We begin with a nanobody and its target, late endosomal/lysosomal adaptor and MAPK and MTOR activator 4 from Rhabditomorpha.

Target sequence: MAVDTTFAFLSKIPDQCGYLVISDGAIVKSDGELSNREATMAIVEKILSNTNSGALPSSKFYQITVSYTDHFYTIIESGRYTFVVKRKLHA

Starting nanobody: EVQLVESGGGLVQPGGSLRLSCVGSGRTDSIDEWGWYRQAPGQEPEFLARIIWNGTINYADSVKGRFTISRDLAKSTVYLQMDYLKPEDTAVYYCNALSFRRFEVAWGQGTQVTVSS

Predicted structure:
Amino acid sequence: MAVDTTFAFLSKIPDQCGYLVISDGAIVKSDGELSNREATMAIVEKILSNTNSGALPSSKFYQITVSYTDHFYTIIESGRYTFVVKRKLHA
Amino acid sequence: EVQLVESGGGLVQPGGSLRLSCVGSGRTDSIDEWGWYRQAPGQEPEFLARIIWNGTINYADSVKGRFTISRDLAKSTVYLQMDYLKPEDTAVYYCNALSFRRFEVAWGQGTQVTVSS
């Protein structure tokens, strides 16, 4: 149906080398280095659970960035979807 | 939808400076990230700089210290100040904008920068 075209913009993100789209605890689309990475989804879900636990003085967040020396991940909640995008960091 | 238009390219001598502009129009209020890239003939596109909604800036090592990204949110405009230009900086320079909220990546049409004596 229209689901694959809905996420087509992810392939246009510069420097991306893989992505996940998560909805209701399931990978609904994935590509590249993150293709079908259930273990990566589990880690992201744990991160999101801890940020929503109330341990931090925040009622809402939009984006989490996890940075390494040569790459980073952008984790975004947007509507019913969680996007996880691996990006090259040309350091 | 977002439309982007680059300007400020041109011919400059080695060691010179240029300031590129990228003007956004349309639904620019939801942009998560602005970026600058370049492509020389026969090469893959090269990342130069990005500025994220929270103000975080990254530069490619090849341009760090010579190029500066900045933005004017009231004008929906992003800039690339390029100093100490070298012949290897010759390329078409592109800006882009990314919005996860709108499921959108927009690219400008590019502006030519030529560094030659």
């Amino acid at each position: 149906m229209a689901v694959d075209t809905t996420f087509a913009f992810l392939s246009k993100i510069p420097d991306q080398c893989g992505y996940l789209v998560i909805s209701d605890g399931a990978i609904v689309k994935s590509d590249g280095e993150l293709s079908n990475r259930e273990a990566t989804m589990a880690i992201v879900e744990k991160i999101l659970s801890n940020t929503n636990s109330g341990a931090l003085p925040s009622s809402k967040f939009y984006q989490i960035t996890v940075s390494y020396t040569d790459h980073f991940y952008t984790i975004i909640e947007s509507g019913r979807y969680t996007f996880v995008v691996k990006r090259k960091l040309h350091a | 939808e977002v439309q982007l238009v680059e300007s400020g390219g041109g011919l400059v001598q080695p060691g010179g400076s240029l300031r590129l502009s990228c003007v956004g129009s349309g639904r620019t209020d939801s942009i998560d990230e602005w970026g600058w890239y370049r492509q020389a003939p026969g090469q893959e596109p090269e990342f130069l700089a990005r500025i994220i909604w929270n103000g975080t800036i990254n530069y490619a090592d090849s341009v760090k210290g010579r190029f500066t990204i900045s933005r004017d949110l009231a004008k929906s405009t992003v800039y690339l100040q390029m100093d100490y230009l070298k012949p290897e900086d010759t390329a078409v320079y592109y800006c882009n904008a990314l919005s996860f909220r709108r499921f959108e990546v927009a690219w400008g049409q590019g502006t030519q920068v030529t560094v030659s004596s």

Numbering is sequential along each chain, without an antibody scheme. Every structure and binding effect here is a model's prediction, with no experiment behind it.

The binder's CDR3 lies against a largely hydrophobic surface. Its F100 touches target F9, L10, I13, I76, F83 and V85, with binder L98, F103 and V105 alongside. Nearby, binder E33 forms a salt bridge with target R87, and binder R50 forms another with target D15. Binder D32 and W53 meet target Y62, while the framework rests on target P14. We compare each candidate with the working design, the best so far.

## Candidate 1: F103→L and V105→W

Together, F103→L and V105→W likely disfavor complex formation. Binder F103 lies against target T6, F9, Y81 and F83, and V105 against target F9, K12 and I13. The variant has no reliable pose. Leucine may cover too little, or tryptophan may crowd the helix, but we cannot separate the two. We keep the starting design.

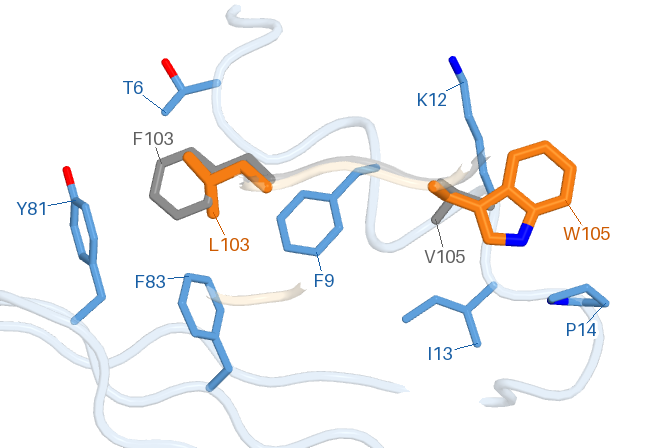
F103→L and V105→W near target F9, K12, I13 and F83, with old side chains gray, new ones orange and target residues blue. Throughout, dashed lines are the polar contacts of just the one model drawn; a bond that most other predictions lack is treated as absent in the text.

## Candidate 2: L98→T

The model says L98→T leaves the interface about as strong. Leucine sits against target F9 and I13, whereas the smaller, more polar threonine only grazes I13. That packing seems dispensable, but without a gain we retain leucine.

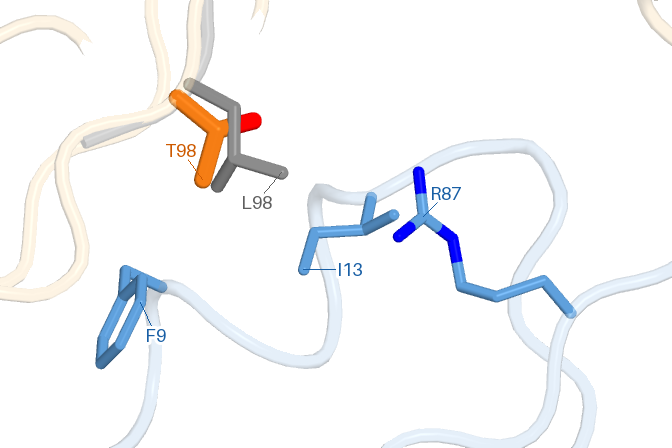
L98→T beside target F9, I13 and R87.

## Candidate 3: F103→A and V105→P

With F103→A and V105→P, predicted recognition is far poorer than in the working design. Both original residues touch target F9, and the variant cannot be placed with confidence. Alanine removes most of a side chain and proline constrains the backbone, so either could undo this edge of CDR3. Neither stays.

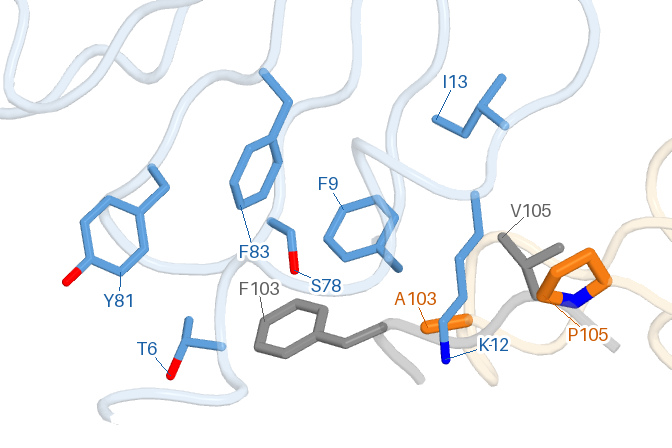
F103→A and V105→P near target F9, K12, Y81 and F83.

## Candidate 4: R50→G and Y59→N

If we introduce R50→G and Y59→N, the predicted verdict is severe impairment. No dependable pose emerges. Glycine can supply neither arginine's salt bridge to target D15 nor its packing on target F72. Binder Y59 has no lasting target contact, which makes position 50 the likelier cause, though unproven. We discard both.

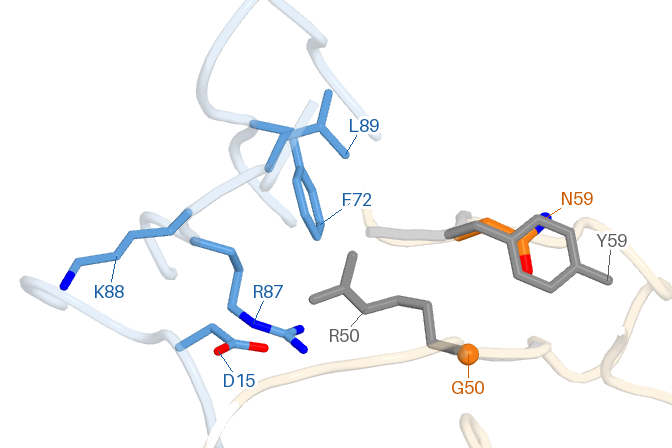
R50→G and Y59→N, laid onto the earlier pose, with target D15, F72 and R87.

## Candidate 5: L98→R

L98→R likely disfavors complex formation strongly. The model finds no convincing pose once arginine takes leucine's place against target F9 and I13. Since threonine is tolerated, the trouble is probably a long, charged side chain on a hydrophobic patch, with target R87 nearby. Leucine stays.

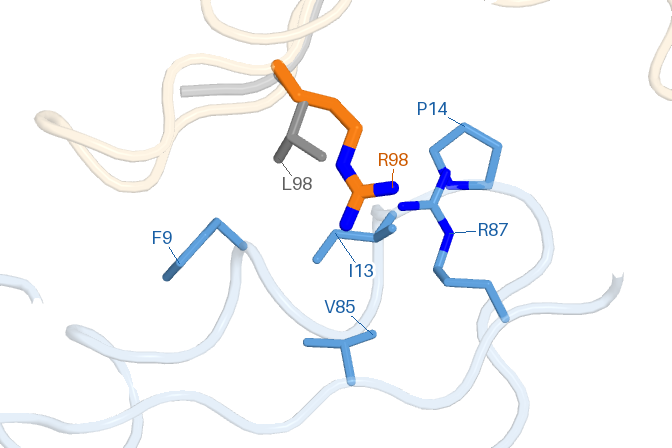
L98→R, laid onto the earlier pose, near target F9, I13 and R87.

## Candidate 6: S99→T and R101→K

The model says S99→T and R101→K leave the interface essentially intact. Serine's faint touch on target F9 disappears, as does binder L98's packing there. Arginine brushes target Y62 and S78, and lysine just S78. These conservative replacements apparently disturb only marginal contacts, and we adopt neither.

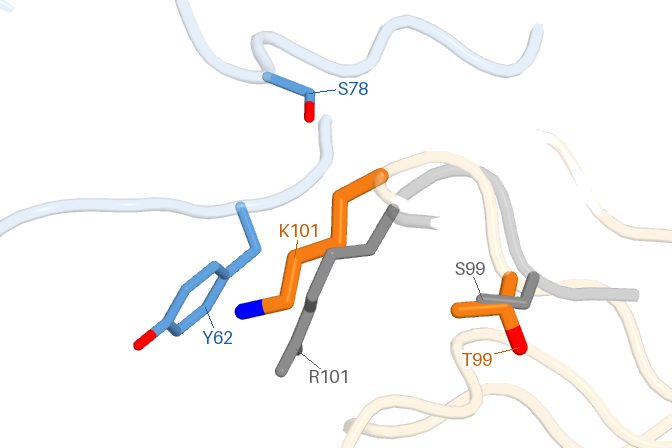
S99→T and R101→K with target Y62 and S78.

## Candidate 7: R50→F and F100→T

In the variant with R50→F and F100→T, recognition is predicted to be far poorer. There is no trustworthy pose. Phenylalanine at 50 cannot pair with the charge of target D15, and threonine at 100 offers little to the hydrophobic surface around target I13, I76 and F83. Either loss might suffice, and we leave both replacements behind.

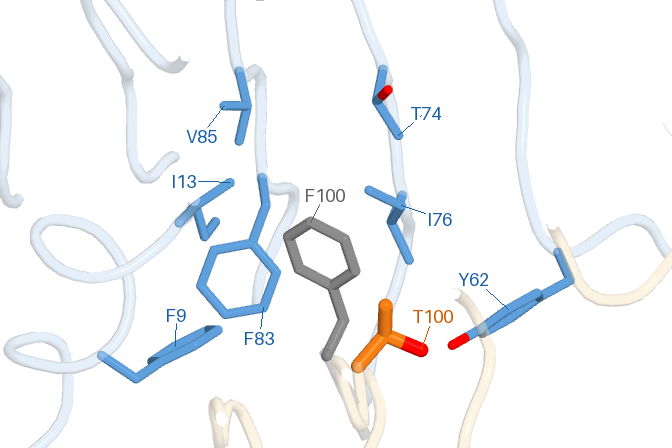
F100→T, laid onto the earlier pose, among target F9, I13, I76, F83 and V85.

## Candidate 8: F103→K

With F103→K, the computed verdict for binding is improvement. Lysine keeps phenylalanine's contacts with target F9 and F83 but gives up T6 and Y81. Its hydrocarbon stem can lie on aromatic rings while its charge stays in water.

Elsewhere, binder D32 and W53 leave target Y62, and D32 hydrogen-bonds to target Q63. Binder R50 gains a hydrogen bond to the backbone of target K88, and binder F100 reaches target F61. The benefit may come from this wider adjustment. K103 joins the working design.

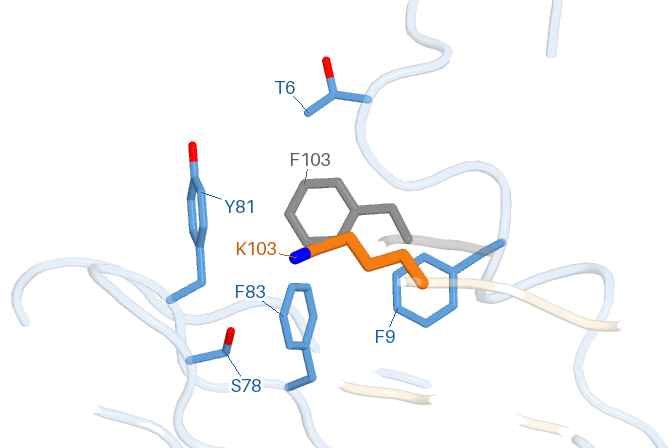
F103→K beside target T6, F9, Y81 and F83.

## Candidate 9: E33→N

E33→N likely disfavors complex formation to a large degree. Glutamate pairs with target R87, but asparagine is shorter and neutral, and the variant has no well-defined pose. This lone replacement points to the salt bridge as an anchor, perhaps also because it offsets the repulsion between target R87 and binder R50. We keep E33.

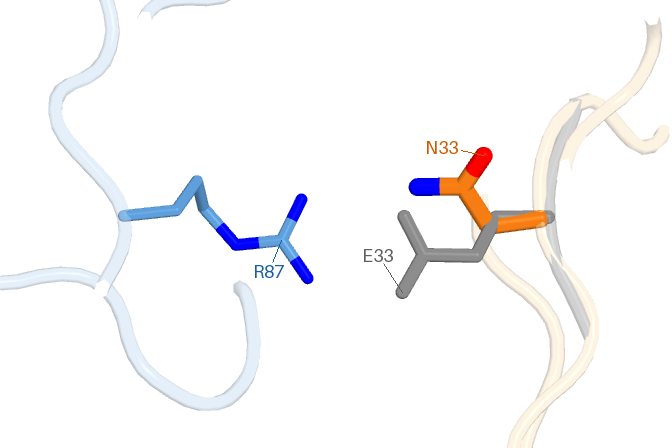
E33→N, laid onto the earlier pose, opposite target R87.

## Candidate 10: D32→N and W53→R

The model says D32→N and W53→R strengthen the interface. Aspartate's hydrogen bond to target Q63 gives way to asparagine packing on target F61 and I76, while arginine only skims Q63, where tryptophan rested. Binder F100 picks up target L10, F83 and V85. In exchange, binder Y37 loses packing on target D15, R50 its bond to target K88, and K103 its contact with target F83.

A neutral residue at 32 may sit more easily near hydrophobic side chains, but the credit belongs to the pair. We carry both forward.

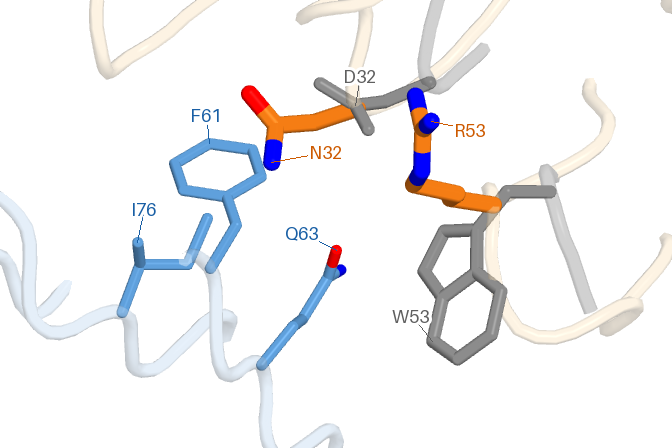
D32→N and W53→R near target F61, Q63 and I76.

## Candidate 11: N32→M and E104→M

With N32→M and E104→M, modelled recognition falls far below that of the working design. Methionine at 32 keeps target I76 but trades F61 for Q63, and binder F100 loses target L10. Position 104 just grazes target F9 either way. These modest shifts hardly explain so large a drop, and we keep neither replacement.

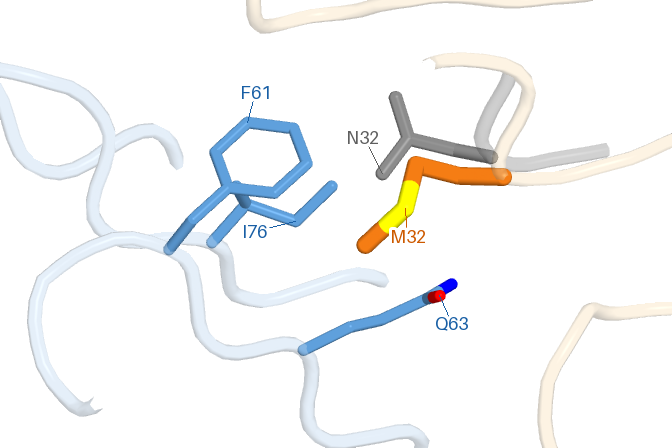
N32→M with target F61, Q63 and I76.

## Candidate 12: Y59→F and K103→Y

If we make Y59→F and K103→Y, the predicted verdict is little change. Position 59 still has no stable target contact. In the working design, K103 now lies along target T6, F7, F9 and Y81. Tyrosine instead covers F9 and F83, and binder R53 gains target Y62. One set of contacts seems to compensate for the other, so the working design stands.

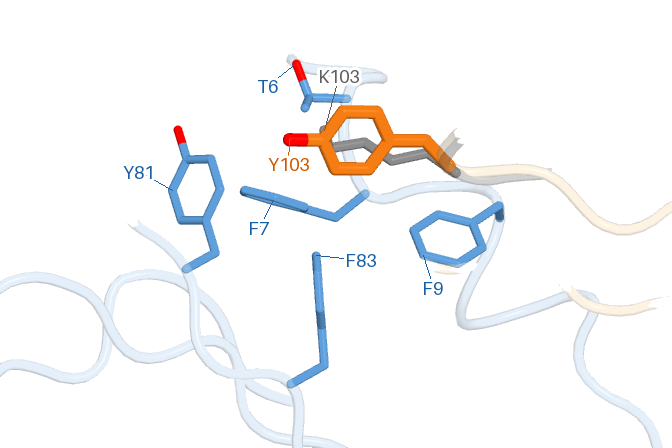
K103→Y beside target T6, F7, F9, Y81 and F83.

## Candidate 13: K103→P

K103→P likely disfavors complex formation. Of lysine's partners, proline keeps only target F9. Binder N32 loses target I76, and F100 loses target L10. There are gains: binder R101 hydrogen-bonds to the backbone at target Y62 and E77, and R53 meets Y62. Apparently these cannot offset proline's short reach and rigidity. Lysine remains.

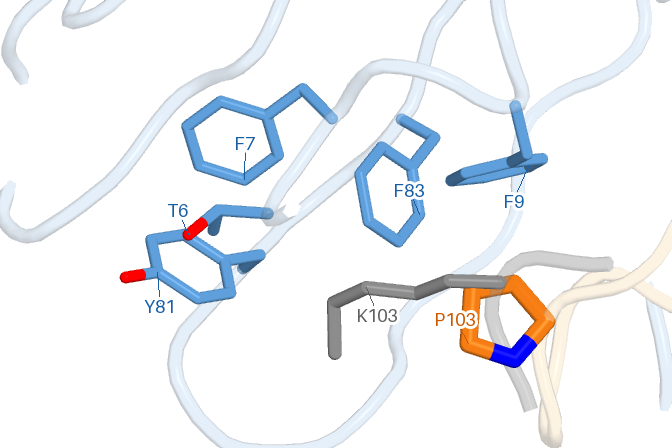
K103→P near target T6, F7, F9 and Y81.

## Candidate 14: N32→F

The model says N32→F weakens the interface. Asparagine touches target F61 and I76, whereas phenylalanine spreads over Q63, T74 and I76. Like methionine, it is larger and more hydrophobic and loses F61, which suggests this site prefers something compact and polar. We retain N32.

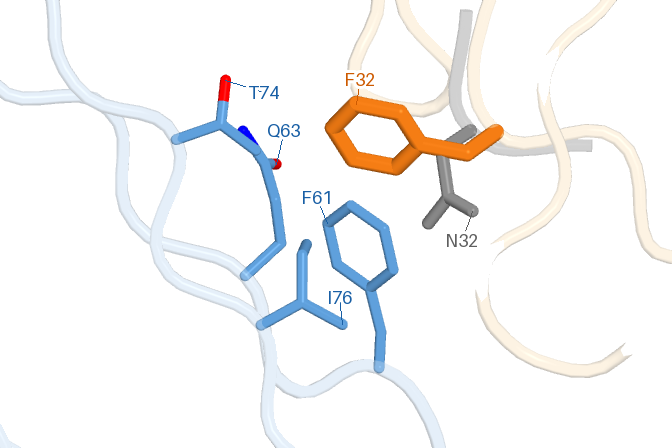
N32→F among target F61, Q63, T74 and I76.

## Candidate 15: S30→N and E104→L

In the variant carrying S30→N and E104→L, predicted recognition is far poorer. Binder S30 only brushes target F61, and E104 target F9, yet the variant has no credible pose. The contacts do not explain this. Again a hydrophobic residue displaces E104, although again with another replacement alongside. Both are dropped.

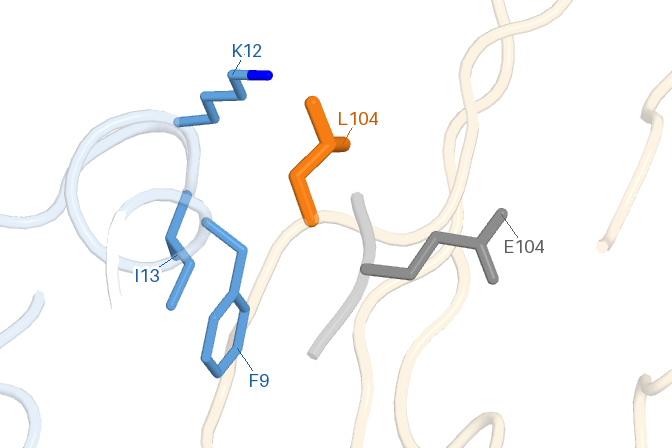
E104→L, laid onto the earlier pose, near target F9, K12 and I13.

## Candidate 16: N58→R and L98→V

For N58→R and L98→V, the computed verdict is about the same binding. Asparagine's packing on target L89 becomes a light arginine touch on S67 and L89, while valine preserves leucine's contact with target I13. Binder I52 gains target Q63 and N96 gains target P14, but Y37 loses its hydrogen bond to target D15. Position 98 again seems to accept a smaller, uncharged residue. The working design is unchanged.

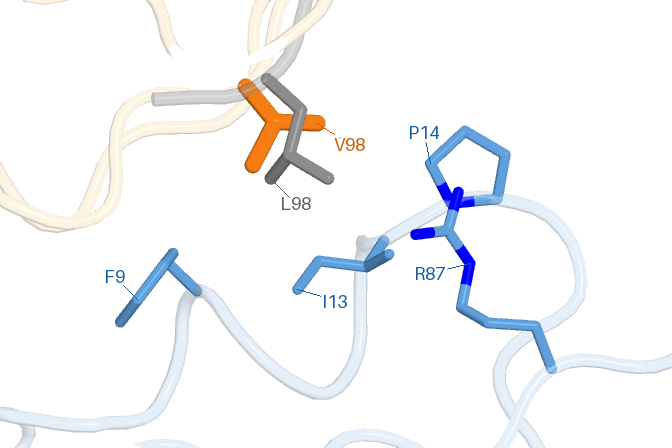
L98→V beside target F9, I13, P14 and R87.

## Candidate 17: N54→G and N58→I

N54→G and N58→I likely leave complex formation much as it is. Glycine loses a faint contact with target T65, and isoleucine only skims target L89, where asparagine rested. Binder I52 gains target Q63, while F100 loses target L10. These CDR2 asparagines appear to contribute little, but we have no reason to replace them.

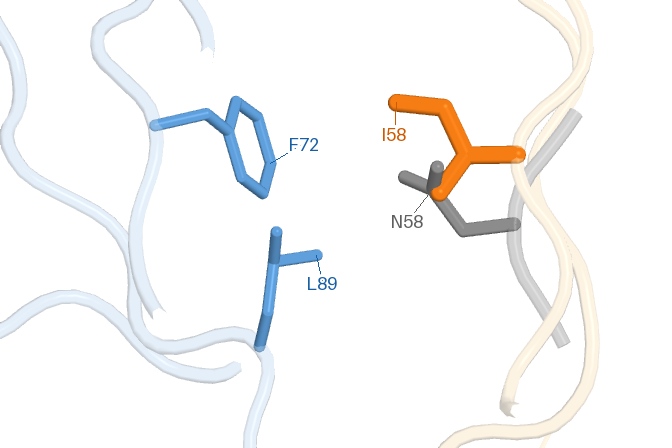
N58→I with target F72 and L89.

## Candidate 18: I52→T and R102→E

The model says I52→T and R102→E strengthen the interface. Isoleucine grazes target Q63, T65 and F72, whereas threonine settles against Q63, plausibly a better partner for a small polar group. Binder Y37 loses its hydrogen bond to target D15. Position 102 makes no consistent target contact before or after, so any effect of reversing its charge would be indirect. We cannot apportion the gain, and both enter the working design.

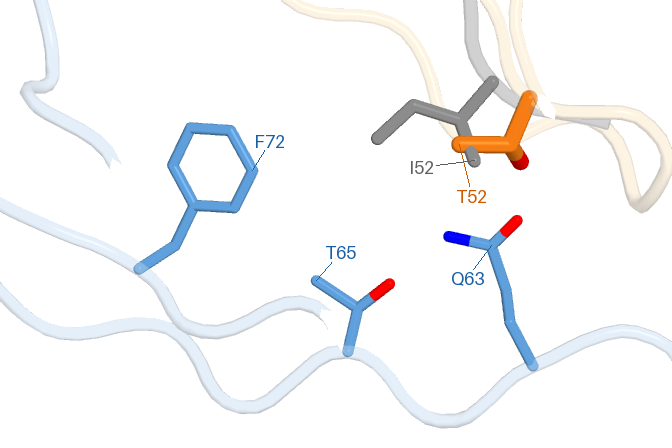
I52→T near target Q63, T65 and F72.

## Candidate 19: F100→Y and E104→I

With F100→Y and E104→I, recognition is predicted to be far poorer. The pose shifts. Phenylalanine nestles among target F9, L10, I13, T74, I76, F83 and V85, but tyrosine ends up on target P57. Position 104 moves from brushing target F9 to brushing F61 and Q63. Binder N32, T52 and K103 lose target I76, Q63 and Y81, respectively.

Burying a hydroxyl in that hydrophobic site may be costly, though E104→I could also be responsible. We keep neither.

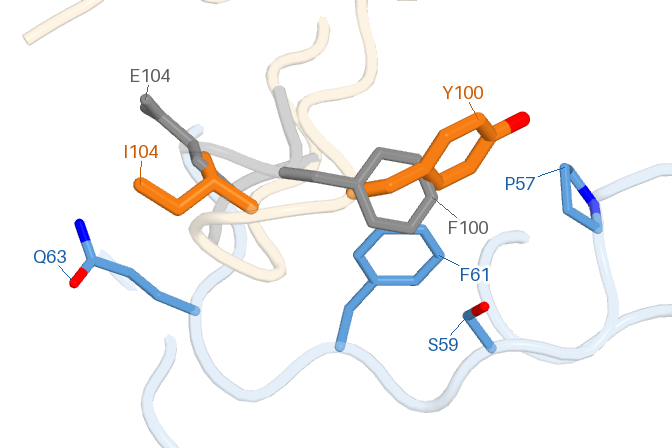
F100→Y and E104→I, with the old binder laid onto the new pose, near target P57, S59, F61 and Q63.

## What this target asks of a binder

Our best design is candidate 18, carrying D32→N, I52→T, W53→R, R102→E and F103→K. It is predicted to bind far better than the start, with a confidently modelled interface.

Final nanobody: EVQLVESGGGLVQPGGSLRLSCVGSGRTDSINEWGWYRQAPGQEPEFLARITRNGTINYADSVKGRFTISRDLAKSTVYLQMDYLKPEDTAVYYCNALSFREKEVAWGQGTQVTVSS

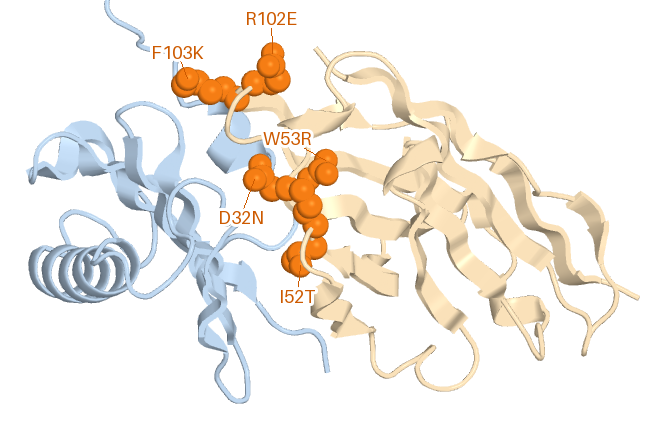
The final complex, with the target pale blue, the binder pale orange and side chains that differ from the start as orange spheres.

The predictions favor a hydrophobic center with paired charges beside it. Binder F100 covers the surface between the target's F9 helix and the strands bearing I76, F83 and V85. Binder E33 pairs with target R87, and binder R50 with target D15. The evidence for an acid at 33 is the most direct, since positions 50 and 100 change only alongside others.

Around that center, the predictions favor a long side chain at binder 103, with lysine preferred to phenylalanine and tyrosine comparable in its paired test. Binder 98 suits a modest, uncharged residue near target I13. V105 remains against the target helix, and framework Y37 and W107 against target P14. Compact polar residues at binder 32 and 52 are favored in combination with R53 and E102, while 54 and 58 appear permissive.

The predictions argue against arginine at binder 98, proline at 103, bulky hydrophobic residues at 32 and loss of either salt bridge. They also counsel caution over polar groups at 100 and hydrophobic residues at 104. Every candidate replacing E104 fares far worse in the model, although none isolates that residue's role.